User: The target is a GatB/YqeY domain-containing protein from Aestuariimicrobium: MTIRDQIQSALTEAMKAQDTVAVGALRSALSAIGNAEALPVSIVPSAGAIESAVAFGSGESDRLLLDDDQQREVVEKEVAEREAAITHYDELGRSDASEKLRAEVATLRDLLAGRPHEA

The starting design is a 69-residue minibinder: SKAALVRWYIRGFVEDVSDHVAWRVLEFRSRARRSGASAASARRFLRSLPQDIRQAIRTGIETLRDFLS

Computed backbone of the complex, before any changes:
Amino acid sequence: MTIRDQIQSALTEAMKAQDTVAVGALRSALSAIGNAEALPVSIVPSAGAIESAVAFGSGESDRLLLDDDQQREVVEKEVAEREAAITHYDELGRSDASEKLRAEVATLRDLLAGRPHEA
Amino acid sequence: SKAALVRWYIRGFVEDVSDHVAWRVLEFRSRARRSGASAASARRFLRSLPQDIRQAIRTGIETLRDFLS
Repeated sequence: MTIRDQIQSALTEAMKAQDTVAVGALRSALSAIGNAEALPVSIVPSAGAIESAVAFGSGESDRLLLDDDQQREVVEKEVAEREAAITHYDELGRSDASEKLRAEVATLRDLLAGRPHEA
Repeated sequence: SKAALVRWYIRGFVEDVSDHVAWRVLEFRSRARRSGASAASARRFLRSLPQDIRQAIRTGIETLRDFLS
């Protein structure tokens, strides 16, 4: 069971509860995982690794599925971005915006702290 | 009802996208003020924001469809 599965389950519950803030946070995290999986970008560094460009044509990679560790890294990045935005909104005196982001961070941190089923 | 749920969901989704865009613009302007805007950073921002929005729309539609199925 991955954190993506936990996000999907929590999103269903948040929609049943019509919890606007939770739905927004969970949907954004799921979107971020999807975005990372959908990027058809060359990952080859430009530091003279020419032979990596040949590997591009050796097979078809329609999906770059993330494992659980990679999915967690995406969610942690989403938390960090929100915490940075909270700081900016607090400095601008926009406490309503920062409080919404704090609720979103709490939602995502609860998922990160919740243990997946471990073997 | 399903119609009430869909209206609630769409409204929240539109608000979230709007807030995300506002947040991204604010952060870009803040960085430009401190470090100066470069053509590369502006191009990166303008490229990444539509990609984020497109993915948000895809996820938003899929989430609603999955919930209603």

How does it sit on the target?

Reply: It lays two helices against a mostly helical surface. All structures and binding outcomes here are computed, and none has been measured.

On the binder's first helix, W8, Y9 and F13 cover target M15, Q18, T20 and R27. Binder D16 forms salt bridges with target R27 and K100, binder D19 with K100, and binder R24 with target E81. Binder W23 rests on target E81, R82 and A85, and binder L26 on target Y89 and L92.

On the second helix, D52, Q55, A56 and T59 line the target from L30 to N35, while binder T63 and F67 cover target L11, T12, M15 and K16.

User: Is binding preserved in the first step, L5F?

Reply: No, predicted binding is greatly reduced. Binder L5, on the first helix, only grazes target M15 and Q18, and with phenylalanine no reliable complex emerges. The rigid ring may be hard to accommodate there.

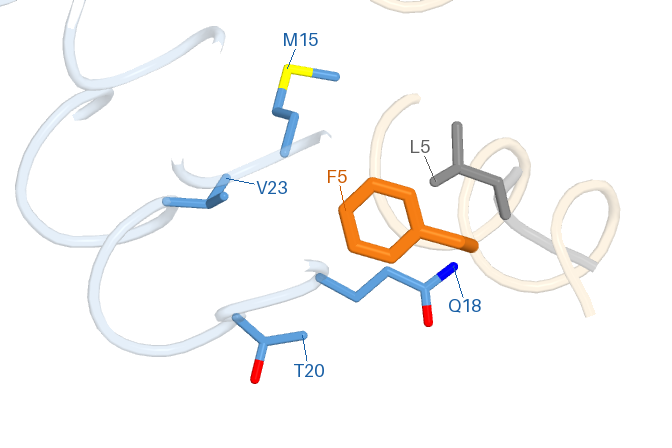
Binder swap L5F, with the old side chain gray, the new one orange, and target M15, Q18, T20 and V23 blue. The close-ups each come from a single predicted structure, whose polar contacts are dashed; the description keeps to bonds found in a majority of the models.

User: What is the net effect of D19E+T63L?

Reply: A large loss in predicted binding. Binder D19 pairs with target K100, and binder T63 sits against target L11 and M15, but the variant has no convincing placement. Both side chains grow, which could disturb the fit, though neither swap can be blamed individually.

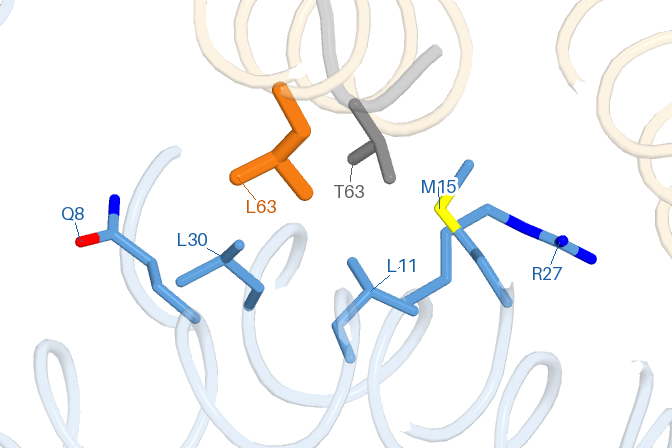
Binder swap T63L near target L11, M15, R27 and L30.

User: Does Y9R tighten or loosen the complex?

Reply: It loosens the modelled complex severely. Binder Y9 lies against target M15 and R27, and arginine leaves the docking uncertain. It probably sacrifices aromatic packing while bringing positive charge close to R27.

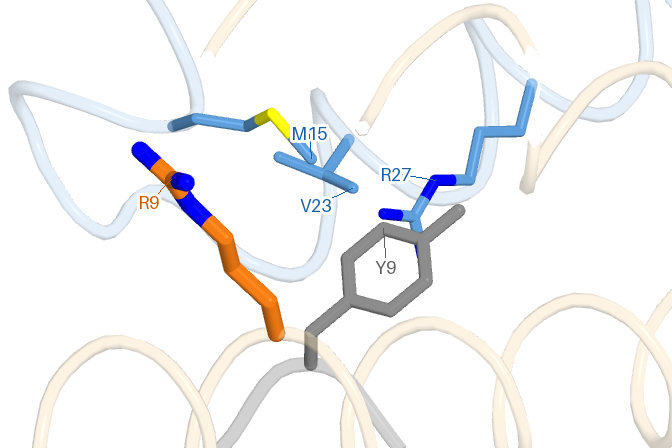
Binder swap Y9R with target M15, V23 and R27.

User: Does W23M make this a weaker binder?

Reply: No, it is predicted to be stronger, and becomes the best design so far. Tryptophan touches target E81, R82 and A85; methionine keeps the latter two, and binder S30 gains contact with target H88. A slimmer, flexible side chain may let the first helix settle more comfortably.

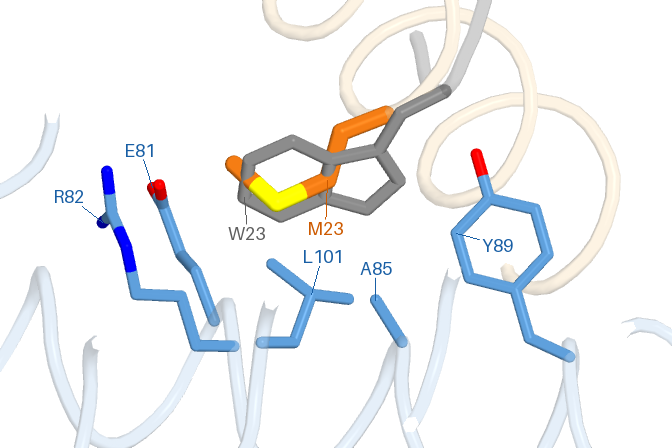
Binder swap W23M with target E81, R82, A85, Y89 and L101.

User: Is adding R24Q bad news for binding?

Reply: No, good news: predicted binding rises, making W23M+R24Q the best design so far. With M23 present, binder R24 has already lost its steady salt bridge, and glutamine just brushes target E81. A shorter, neutral residue may suit the spot better than an unpaired charge, but so light a contact explains little.

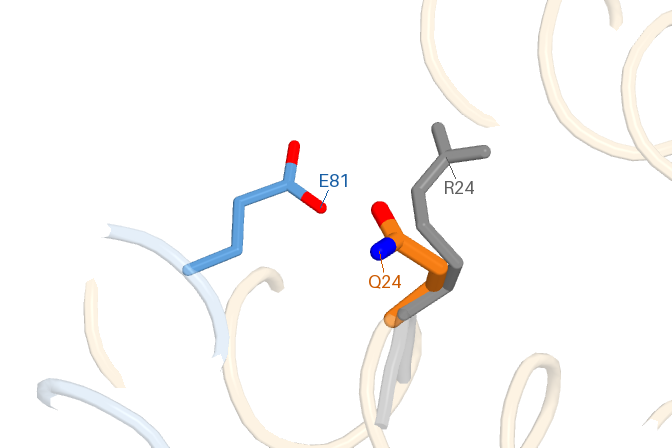
Binder swap R24Q beside target E81.

User: Evaluate F67E: better binder, worse binder, or equivalent?

Reply: A far worse binder, by prediction. F67, near the end of the second helix, nestles against target T12, M15 and K16. Glutamate yields no dependable arrangement, suggesting that possible attraction to K16 cannot replace the ring's nonpolar packing.

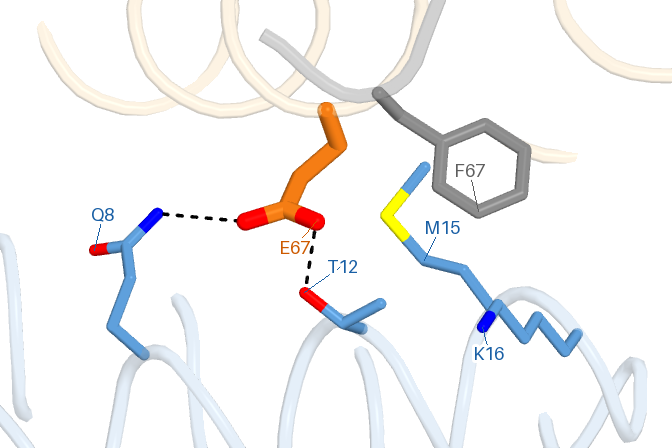
Binder swap F67E with target Q8, T12, M15 and K16.

User: Does binding survive A56Q?

Reply: No, computed binding drops sharply. The backbone of binder A56 hydrogen-bonds to target S31, so the helices pass close together. The variant cannot be placed with confidence, plausibly because glutamine needs more room.

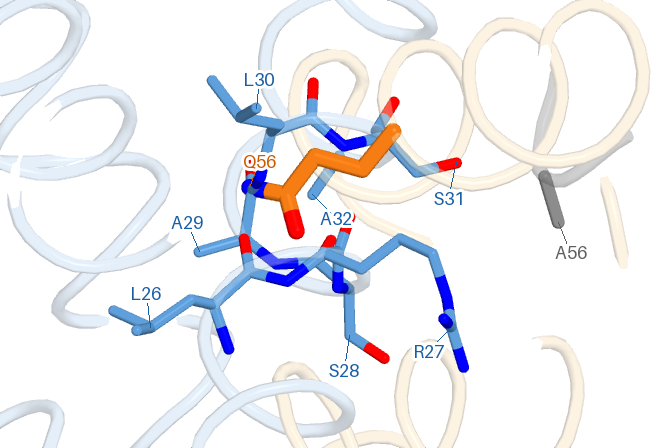
Binder swap A56Q, overlaid on the earlier design's pose, with target residues L26 through A32.

User: What is the net effect of L5F+L64D?

Reply: A heavy predicted loss. In the best design so far, binder L5 rests on target Q18 and binder L64 skims target M15; the variant finds no clear binding position. L5F is already damaging alone in the starting design, so this step cannot establish what aspartate does.

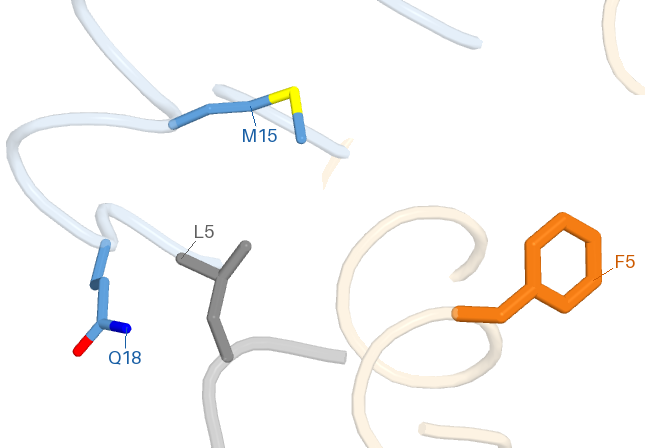
Binder swap L5F, overlaid on the earlier design's pose, with target M15 and Q18.

User: Does A22I tighten or loosen the complex?

Reply: It loosens the modelled complex greatly. Binder A22, on the first helix, lightly touches target Y89. Isoleucine makes no lasting contact, and binder L5 loses its hold on target Q18. The branched side chain may shift how the helix lies.

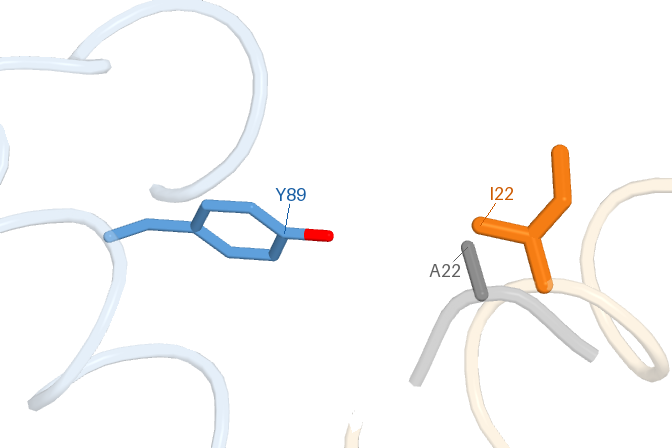
Binder swap A22I beside target Y89.

User: Does L5H+L26W weaken the binder?

Reply: Yes, it is predicted to be much weaker. Histidine keeps leucine's contact with target Q18 and adds a hydrogen bond to the target M15 backbone. Tryptophan stays against target H88 and hydrogen-bonds to it, but gives up leucine's packing on target Y89.

Elsewhere, binder Y9 gains target V23, binder F67 loses target T12, and binder E27 approaches the like-charged target E81. Lost packing and repulsion may outweigh the new bonds, with each swap's share unknown.

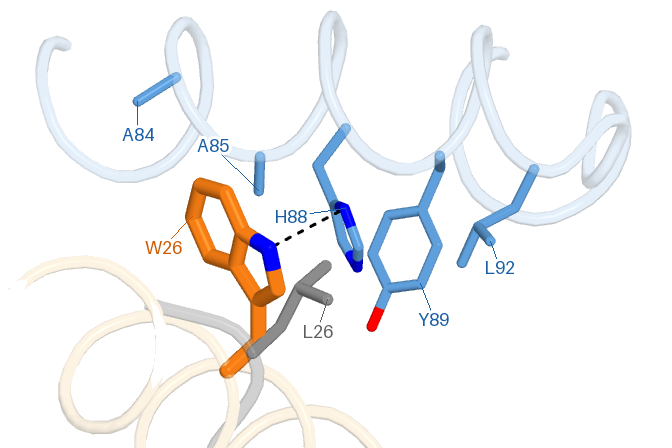
Binder swap L26W with target A84, A85, H88, Y89 and L92.

User: Is D52N bad news?

Reply: Yes, predicted binding suffers. Aspartate and asparagine at this second-helix position both hydrogen-bond to target N35, so the contacts don't explain the loss. The negative charge may contribute something beyond that bond.

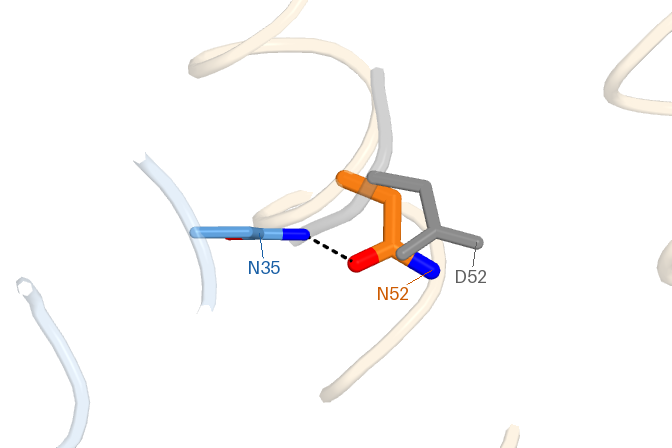
Binder swap D52N beside target N35.

User: Is R54M better, worse, or equivalent?

Reply: About equivalent in the predictions. Neither side chain, on the second helix, steadily engages the target, which may explain the tolerance, although binder L5 slips off target Q18. The best design so far remains W23M+R24Q.

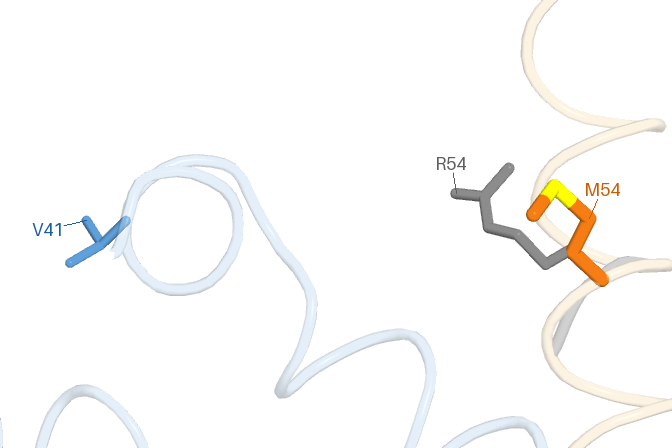
Binder swap R54M with target V41.

User: Is binding preserved with L64E?

Reply: No, it is expected to fall steeply. Binder L64 has only a glancing contact with target M15, yet glutamate leaves no trustworthy complex. Charge may be unwelcome beside that methionine, or leucine may support the binder's own fold.

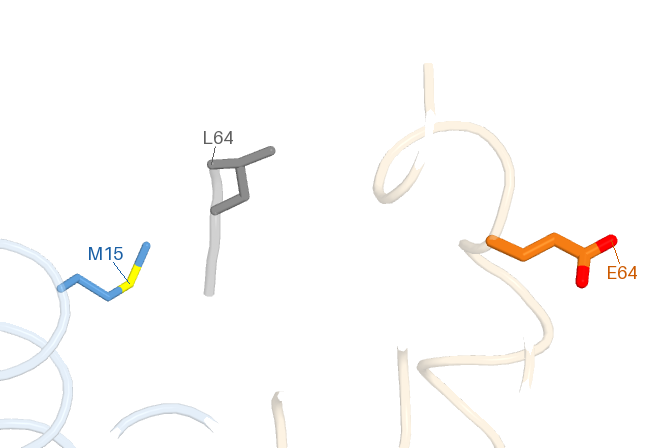
Binder swap L64E, overlaid on the earlier design's pose, with target M15.

User: What is the net effect of F67Y?

Reply: A large loss in computed binding. Phenylalanine's fit against target T12, M15 and K16 gives way to an uncertain placement. Tyrosine adds only a hydroxyl, so together with F67E this suggests a snug site that disfavors polar groups.

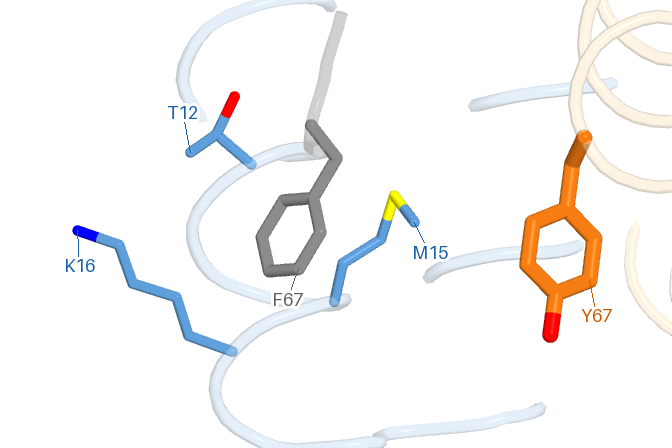
Binder swap F67Y, overlaid on the earlier design's pose, with target T12, M15 and K16.

User: Does Y9I+A22G tighten or loosen the complex?

Reply: It loosens the modelled complex drastically. Binder Y9 covers target M15 and R27, and binder A22 grazes target Y89, whereas the variant has no well-defined binding position. Losing the ring could cost packing, and glycine could destabilize the helix; this step doesn't separate the two.

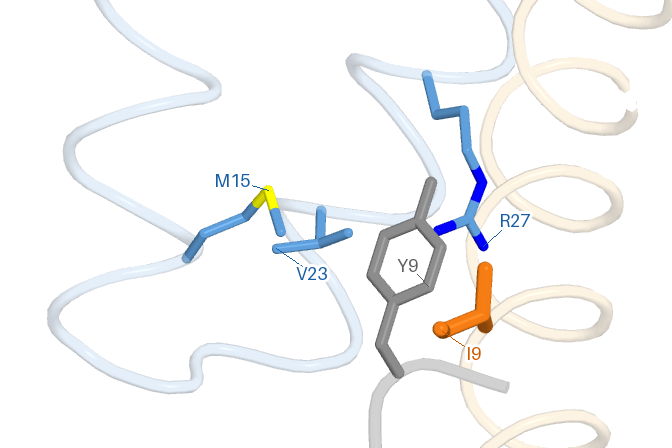
Binder swap Y9I, overlaid on the earlier design's pose, with target M15, V23 and R27.

User: Does A22E+E27L make a weaker binder?

Reply: No, a stronger one by prediction, and both swaps are kept. Where alanine hardly reaches target Y89, binder E22 lies against it and forms a salt bridge with target R94. At binder position 27, glutamate's hydrogen bond to target H88 gives way to leucine packing against target E81, A84 and A85. Binder M23 also trades target R82 for L101.

An acid now meets an arginine, and a nonpolar side chain covers two alanines. Both seem favorable, but neither swap is tested alone.

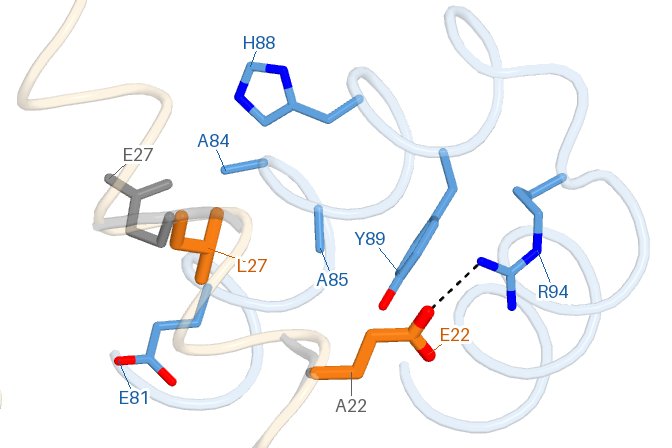
Binder swaps A22E+E27L with target E81, A84, A85, H88, Y89 and R94.

User: Which design is best overall?

Reply: A22E+W23M+R24Q+E27L, which is predicted to bind far better than the start, with a confidently modelled interface. In it, binder Q24 hydrogen-bonds to target E81, and binder S30 to target H88.

Its sequence is: SKAALVRWYIRGFVEDVSDHVEMQVLLFRSRARRSGASAASARRFLRSLPQDIRQAIRTGIETLRDFLS

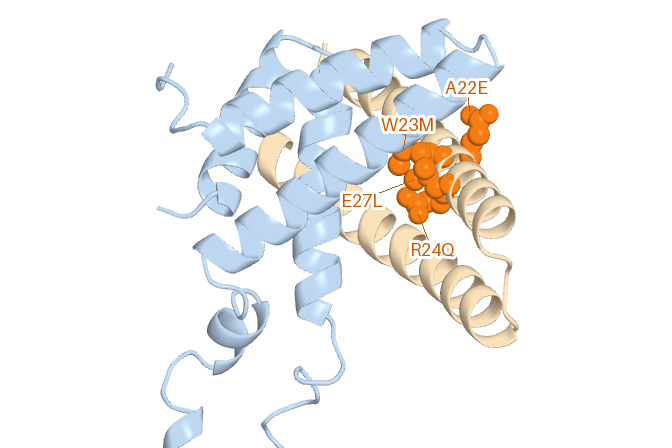
The whole final complex, with the target pale blue, the binder pale orange, and side chains that differ from the start as orange spheres.

User: What does this target want from a binder?

Reply: The predictions favor aromatic and nonpolar cover around target M15 and Q18, from binder Y9 and F67 with L5 and L64 alongside. Binder W8 and F13 extend that cover, though neither is varied. Acidic binder D16 and D19 meet the target's basic R27 and K100 patch. Along the second helix, compact A56, T59 and T63 lie close to the target, and polar D52 and Q55 engage target N35.

The predicted gains all come from binder positions 22 to 27: an acid at 22 facing target R94, flexible methionine at 23, neutral glutamine at 24, and leucine at 27 over target A84 and A85. Binder L26 stays against target H88 and Y89.

On the binder, the predictions argue against phenylalanine at 5, arginine at 9, isoleucine at 22, asparagine at 52, glutamine's bulk at 56, an acid at 64, and polar groups at 67.